Q: The target is a tyrosine protein phosphatase from Alphaproteobacteria, possibly a single domain of it.

Target sequence: MRLTRLDDSDLARLESALDAAGLPYDDVREAGRFFYWSDGPHASFVGLEVFGGDALLRSLVVPLGARGKGLGRRVVETLLVEASESGIERLWLLTTTAEAFFAAIGFEPVARQEAPPAIRTTREFRDLCPASATFMKLDLARNRL

Starting minibinder: MILYRYYAESKRIEIEFVLIKDPDGKYYRLMNFYRLRRGGKRTLYNVRVFVITERQADALLYGDVVI

Structure prediction before any mutation:
Amino acid sequence: MRLTRLDDSDLARLESALDAAGLPYDDVREAGRFFYWSDGPHASFVGLEVFGGDALLRSLVVPLGARGKGLGRRVVETLLVEASESGIERLWLLTTTAEAFFAAIGFEPVARQEAPPAIRTTREFRDLCPASATFMKLDLARNRL
Amino acid sequence: MILYRYYAESKRIEIEFVLIKDPDGKYYRLMNFYRLRRGGKRTLYNVRVFVITERQADALLYGDVVI
């Protein structure tokens, strides 16, 4: 699988996918966001907000016609390569429904107080995700050889 | 038993993703991080190993994901 970075002309596709999934999309045109899509009969999307060695993973959408086939895993794992290439050391996310999936990837639940200051200022952390969402962390730099 | 094994790469980094179910029914998820070198050579520089539950493995293999 290859992830291609969305440019501004492609954001309408992402907004439509988020809307169809019942996810918020009114902030996707704000600065500091990087969105990616996968080619195929049903495009999948994922986004990052990057702050030095930290990044917030957000807006992961696998279209309904493509679900149940491990595409979410493939998208996230391909994104881990891109994050490592870019020098990201820690990934953060909020989820209400995908805790077991992200735990299987290697994310762990953490207290919201562990959020770096930059992550605390994001729209996802402050406004867009419900207070019941699980906050999770993956440390990409941890078990160095 | 290896349930899946594949590679994803960018310009200078490659990661090998492996999911294993052992004979005792335990699941292991591995990530082997390589720096890509000239001539197709690669150097392992990080290893991540996760012991996961059957529920977590099922979510990884078949689960719907939206966040």

A: Every structure and binding call here comes from prediction rather than measurement.

Q: The first round makes R12M and F17Y in the binder. Is this variant predicted to bind better?

A: No, it is predicted to be comparable, so the starting design remains the baseline. In a binder loop, M12 gives up arginine's salt bridge to target E85 but packs against that residue and keeps the backbone hydrogen bond. On the second strand, F17 lies against target E77 and V81; tyrosine leaves V81 and adds a hydrogen bond to the E77 backbone. The gains and losses may cancel.

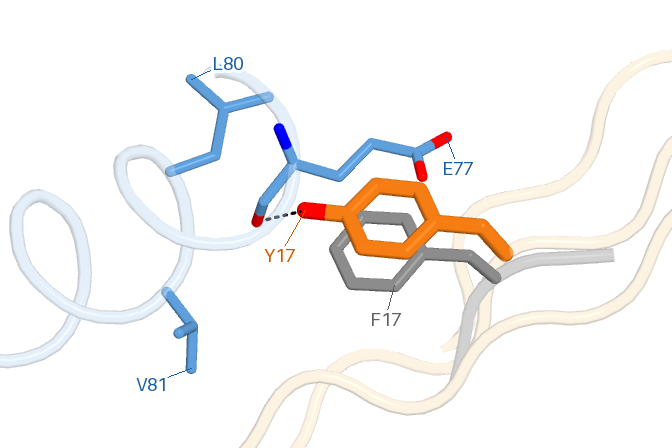
Binder mutation F17Y near target E77, L80 and V81, with the old side chain gray, the new one orange and target residues blue. Here and below, any dashes link polar atoms that lie close in one sampled model; the text goes by what most predictions agree on, which may be fewer bonds.

Q: Is R29H worth synthesizing if I want tighter binding?

A: Likely so: predicted binding improves, and it becomes the baseline. On the binder's third strand, R29 forms a salt bridge with target E77, packs against I105 and hydrogen-bonds to its backbone. Histidine loses the bridge, keeps the I105 interactions and adds a bond to the A104 backbone. A compact ring may suit this helix end better than a long, flexible side chain.

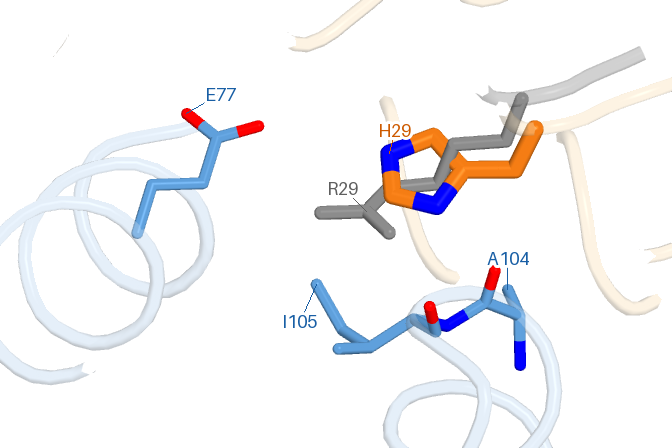
Binder mutation R29H beside target E77, A104 and I105.

Q: Give me a call on I15A: keep, cut, or indifferent?

A: Indifferent; predicted binding is flat, and I15 stays. This second-strand isoleucine rests on target L80 and V81, whereas alanine only grazes V81. Binder F17 picks up contact with V81, which may offset the lost hydrophobic surface.

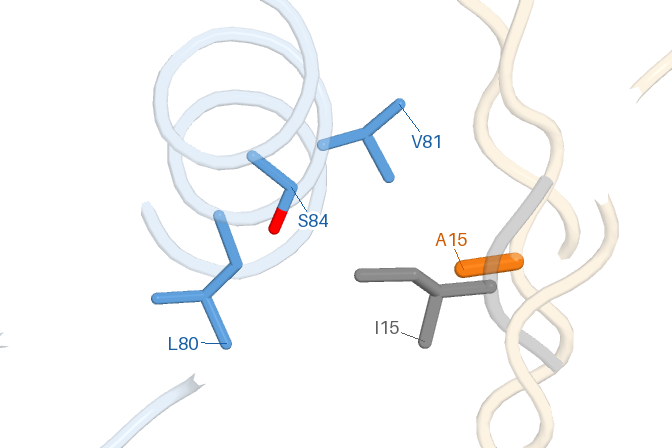
Binder mutation I15A with target L80, V81 and S84.

Q: Are V65P and V66K together an improvement or a regression?

A: A predicted improvement, and both join the baseline. They sit in the binder's C-terminal loop. Proline keeps valine's contacts with target L60, G72 and F101, though not F102. Lysine still lies against target L23 and adds a hydrogen bond to the A21 backbone. Proline may stiffen the tail while lysine tethers it, but neither can take the credit alone.

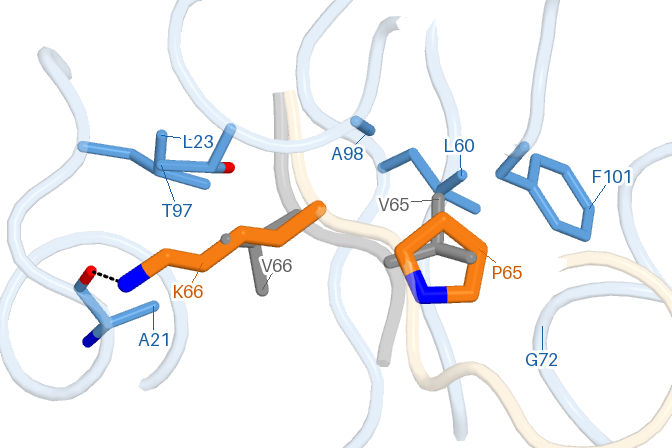
Binder mutations V65P and V66K among target A21, L23, L60, G72, T97, A98 and F101.

Q: Does P65Q give the better predicted binder?

A: No, it is predicted to be worse, so proline stays. Glutamine retains only target F101, losing L60 and G72. A flexible, polar side chain seems a poor match for this nonpolar patch, and the tail also loses proline's backbone restraint.

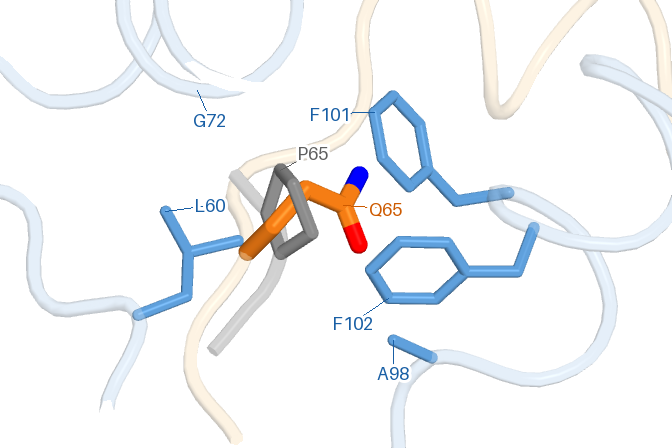
Binder mutation P65Q with target L60, G72, A98, F101 and F102.

Q: Would R48D be worth making for tighter binding?

A: Probably not; predicted binding is unchanged, and R48 stays. From the binder's fourth strand, arginine hydrogen-bonds to the backbone of target D139, which the shorter aspartate hardly reaches. Tolerating even a charge reversal suggests that this bond contributes little.

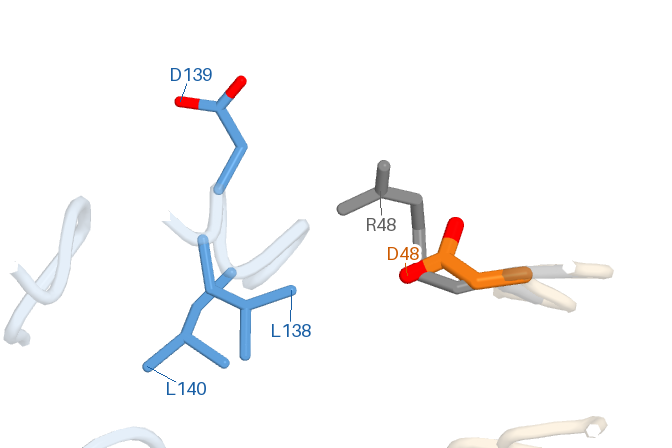
Binder mutation R48D near target L138, D139 and L140.

Q: What about K11Y with Q56Y: keep, cut, or indifferent?

A: Cut; predicted binding is far worse. In the binder's helix, Y56 covers the same target alanines as glutamine did, A100, A103 and A104. In the loop after the first strand, K11 only brushes target E85, while Y11 packs against it. Farther off, binder Y4 loses its hydrogen bonds to target R73 and E77, suggesting that the first strand shifts. This round cannot separate the two mutations.

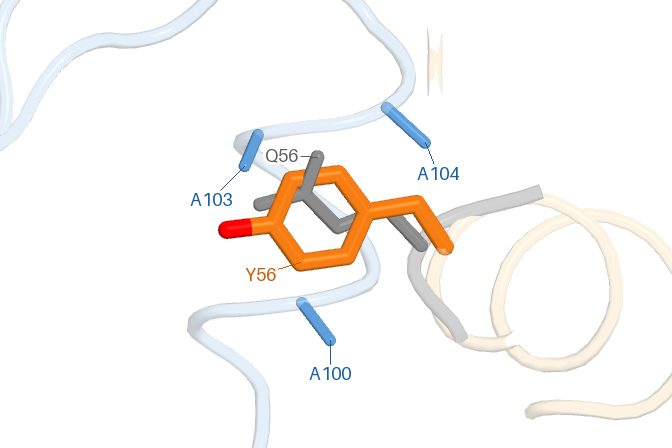
Binder mutation Q56Y against target A100, A103 and A104.

Q: Is D64I an improvement or a regression against the baseline?

A: Neither; it is predicted to be on par and is not carried forward. In the binder's tail, D64 touches target R67 and hydrogen-bonds to the G68 backbone. Isoleucine loses that bond but packs against target V62 and L64 as well as R67, apparently an even trade of polar contact for hydrophobic contact.

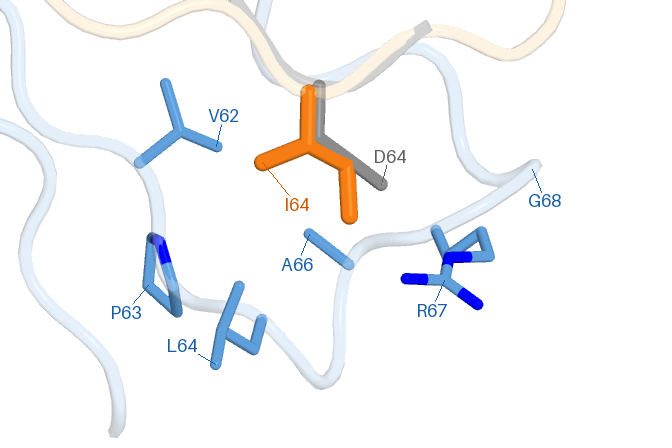
Binder mutation D64I among target V62, P63, L64, A66, R67 and G68.

Q: Is the variant with Y6Q and A8G predicted to be the better binder?

A: No, the prediction is comparable, and the baseline holds. On the binder's first strand, Y6 packs against target R74 and E77, and A8 against V81. Both smaller replacements keep only a glancing touch, on E77 and V81 respectively. The original contacts seem dispensable, perhaps because binder F17 again takes up V81.

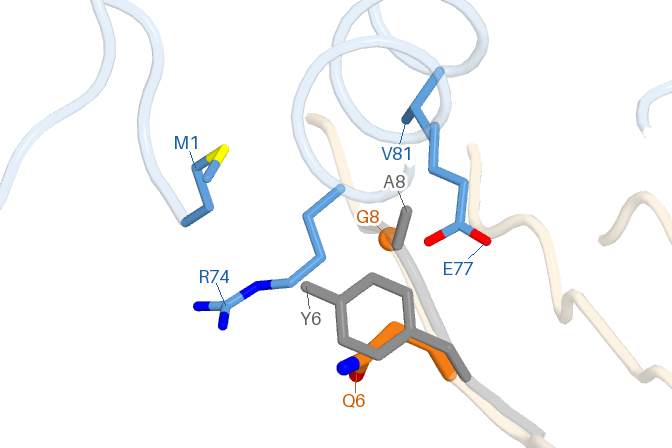
Binder mutations Y6Q and A8G with target M1, R74, E77 and V81.

Q: Should I synthesize V47L in search of tighter binding?

A: Probably not; modelled binding is unchanged, so valine stays. This fourth-strand residue of the binder just skims target N143, and leucine only adds a similar brush with R142. A conservative swap at the fringe has little to act on.

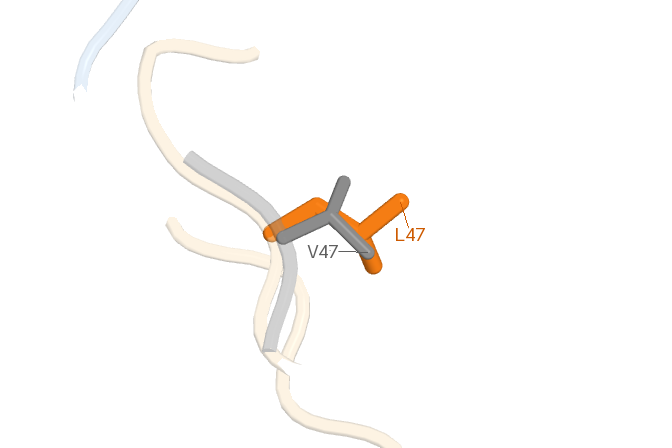
Binder mutation V47L, with no target residue close enough to be drawn.

Q: Keep, cut, or indifferent on P65F?

A: Cut; predicted binding worsens. Phenylalanine keeps proline's contacts with target L60, G72 and F101 and adds A98 and F102, while binder I67 loses contact with target R58. Since both polar glutamine and hydrophobic phenylalanine fall short, proline's compact shape or backbone restraint probably matters more than added contact.

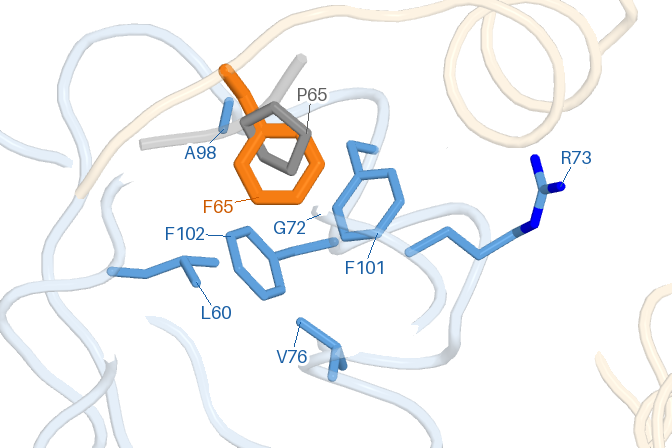
Binder mutation P65F among target L60, G72, R73, V76, A98, F101 and F102.

Q: In terms of binding, is K11M an improvement or a regression?

A: A large predicted regression, so lysine stays. Methionine packs against target E85, as tyrosine did, and binder Y4 again loses its hold on target R73 and E77. Position 11 alone can therefore produce a large drop, and Q56Y need not have caused the earlier one. Lysine's charge may favor the acidic surroundings, or a hydrophobic replacement may pull the strand out of place. Its slight direct contact does not explain the effect.

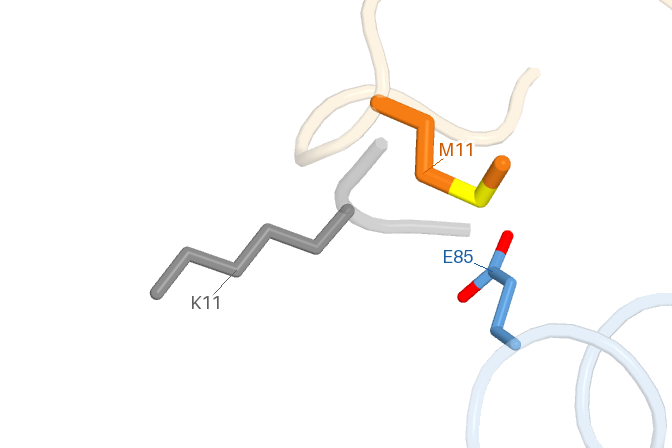
Binder mutation K11M beside target E85.

Q: Is E9Y predicted to bind better?

A: No, about the same, and E9 stays. Either side chain on the binder's first strand makes only marginal contact with target V81 and E82. Neighboring binder S10 switches its hydrogen bond from E82 to E85, but the new ring finds little to pack against.

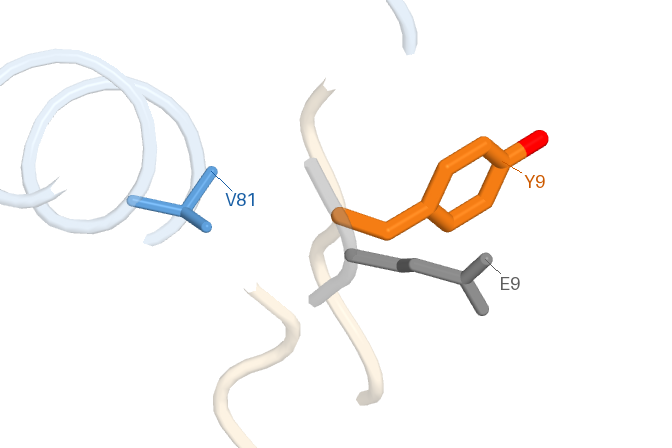
Binder mutation E9Y near target V81.

Q: Is S10H with R12H worth synthesizing for tighter binding?

A: Probably not; the predicted binding is level, and neither is adopted. Binder H10 keeps serine's packing on target V81 and E85, and replaces its hydrogen bond to E82 with simple contact. H12 exchanges the E85 salt bridge for a hydrogen bond and retains the backbone bond. This acidic stretch seems to accept either polar pair.

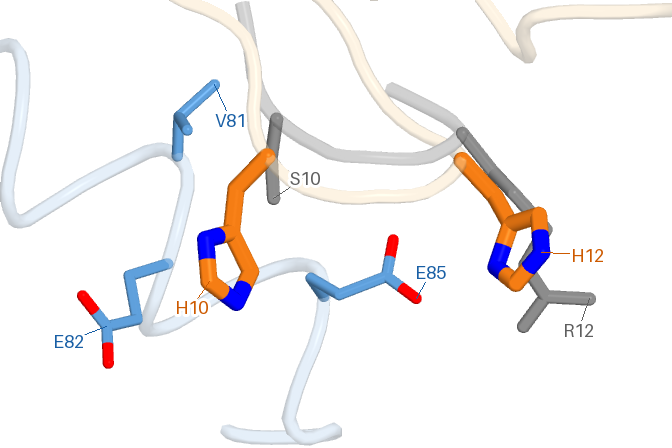
Binder mutations S10H and R12H with target V81, E82 and E85.

Q: Your call on R12K with L60Y: keep, cut, or indifferent?

A: Indifferent; predicted binding is flat, so the baseline stands. Binder K12 loses the salt bridge to target E85 but keeps the backbone bond, like the other replacements there. In the binder's helix, Y60 preserves leucine's backbone bond to target R73 and its packing on R73, F101, A104 and I105. It adds a hydrogen bond to E77, possibly offset by losses such as binder H29's bond to the I105 backbone.

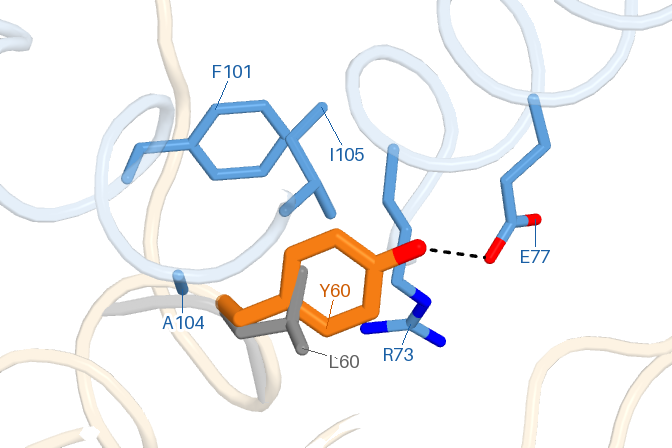
Binder mutation L60Y with target R73, E77, F101, A104 and I105.

Q: Is F17K an improvement or a regression?

A: A large regression in the prediction, so phenylalanine stays. Binder F17 packs against target E77 and L80. Lysine leaves L80, forms no salt bridge with E77, and hydrogen-bonds to the target I105 backbone, a bond that binder H29 loses. Tyrosine was tolerated alongside R12M, so the site probably favors an aromatic ring and penalizes a partly buried charge.

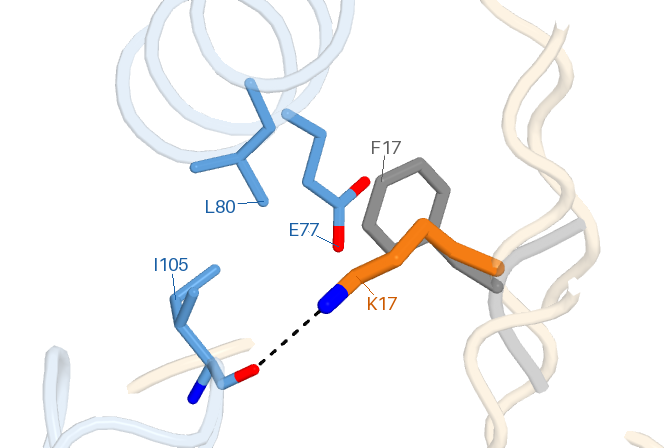
Binder mutation F17K with target E77, L80 and I105.

Q: Which design comes out best overall?

A: The one carrying R29H, V65P and V66K. It is predicted to bind far better than the start, with a confidently modelled interface.

Final sequence: MILYRYYAESKRIEIEFVLIKDPDGKYYHLMNFYRLRRGGKRTLYNVRVFVITERQADALLYGDPKI

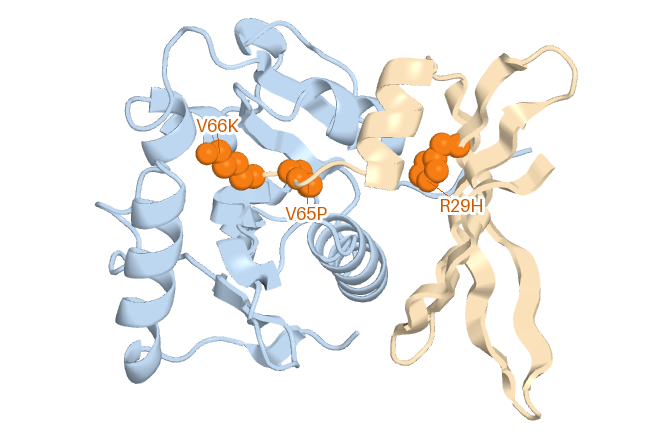
The final complex, with the target pale blue, the binder pale orange and side chains that differ from the start as orange spheres.

Q: What does this target want from a binder?

A: The predictions favor strands lying along the target helix from R73 to E85, with an aromatic residue at binder position 17 against target E77 and L80. They favor histidine over arginine at 29, bonding to the backbone of target A104 and I105, and keeping lysine at 11 near target E85. In the tail, they favor proline at 65 against target L60, G72 and F101, paired with lysine at 66 reaching the A21 backbone.

Binder Y4 bonds to target R73 and E77, binder L60 covers F101, A104 and I105, and binder I67 pairs with the target strand at S59 and L60. Y4 and I67 were never mutated, so their importance is inferred from contacts. Binder positions 6, 8, 9, 10, 12, 15, 47, 48 and 64 tolerate the mutations tried, without predicted gain.

The predictions argue against lysine at 17, hydrophobic replacements at 11, and glutamine or phenylalanine at 65, even where those add contacts.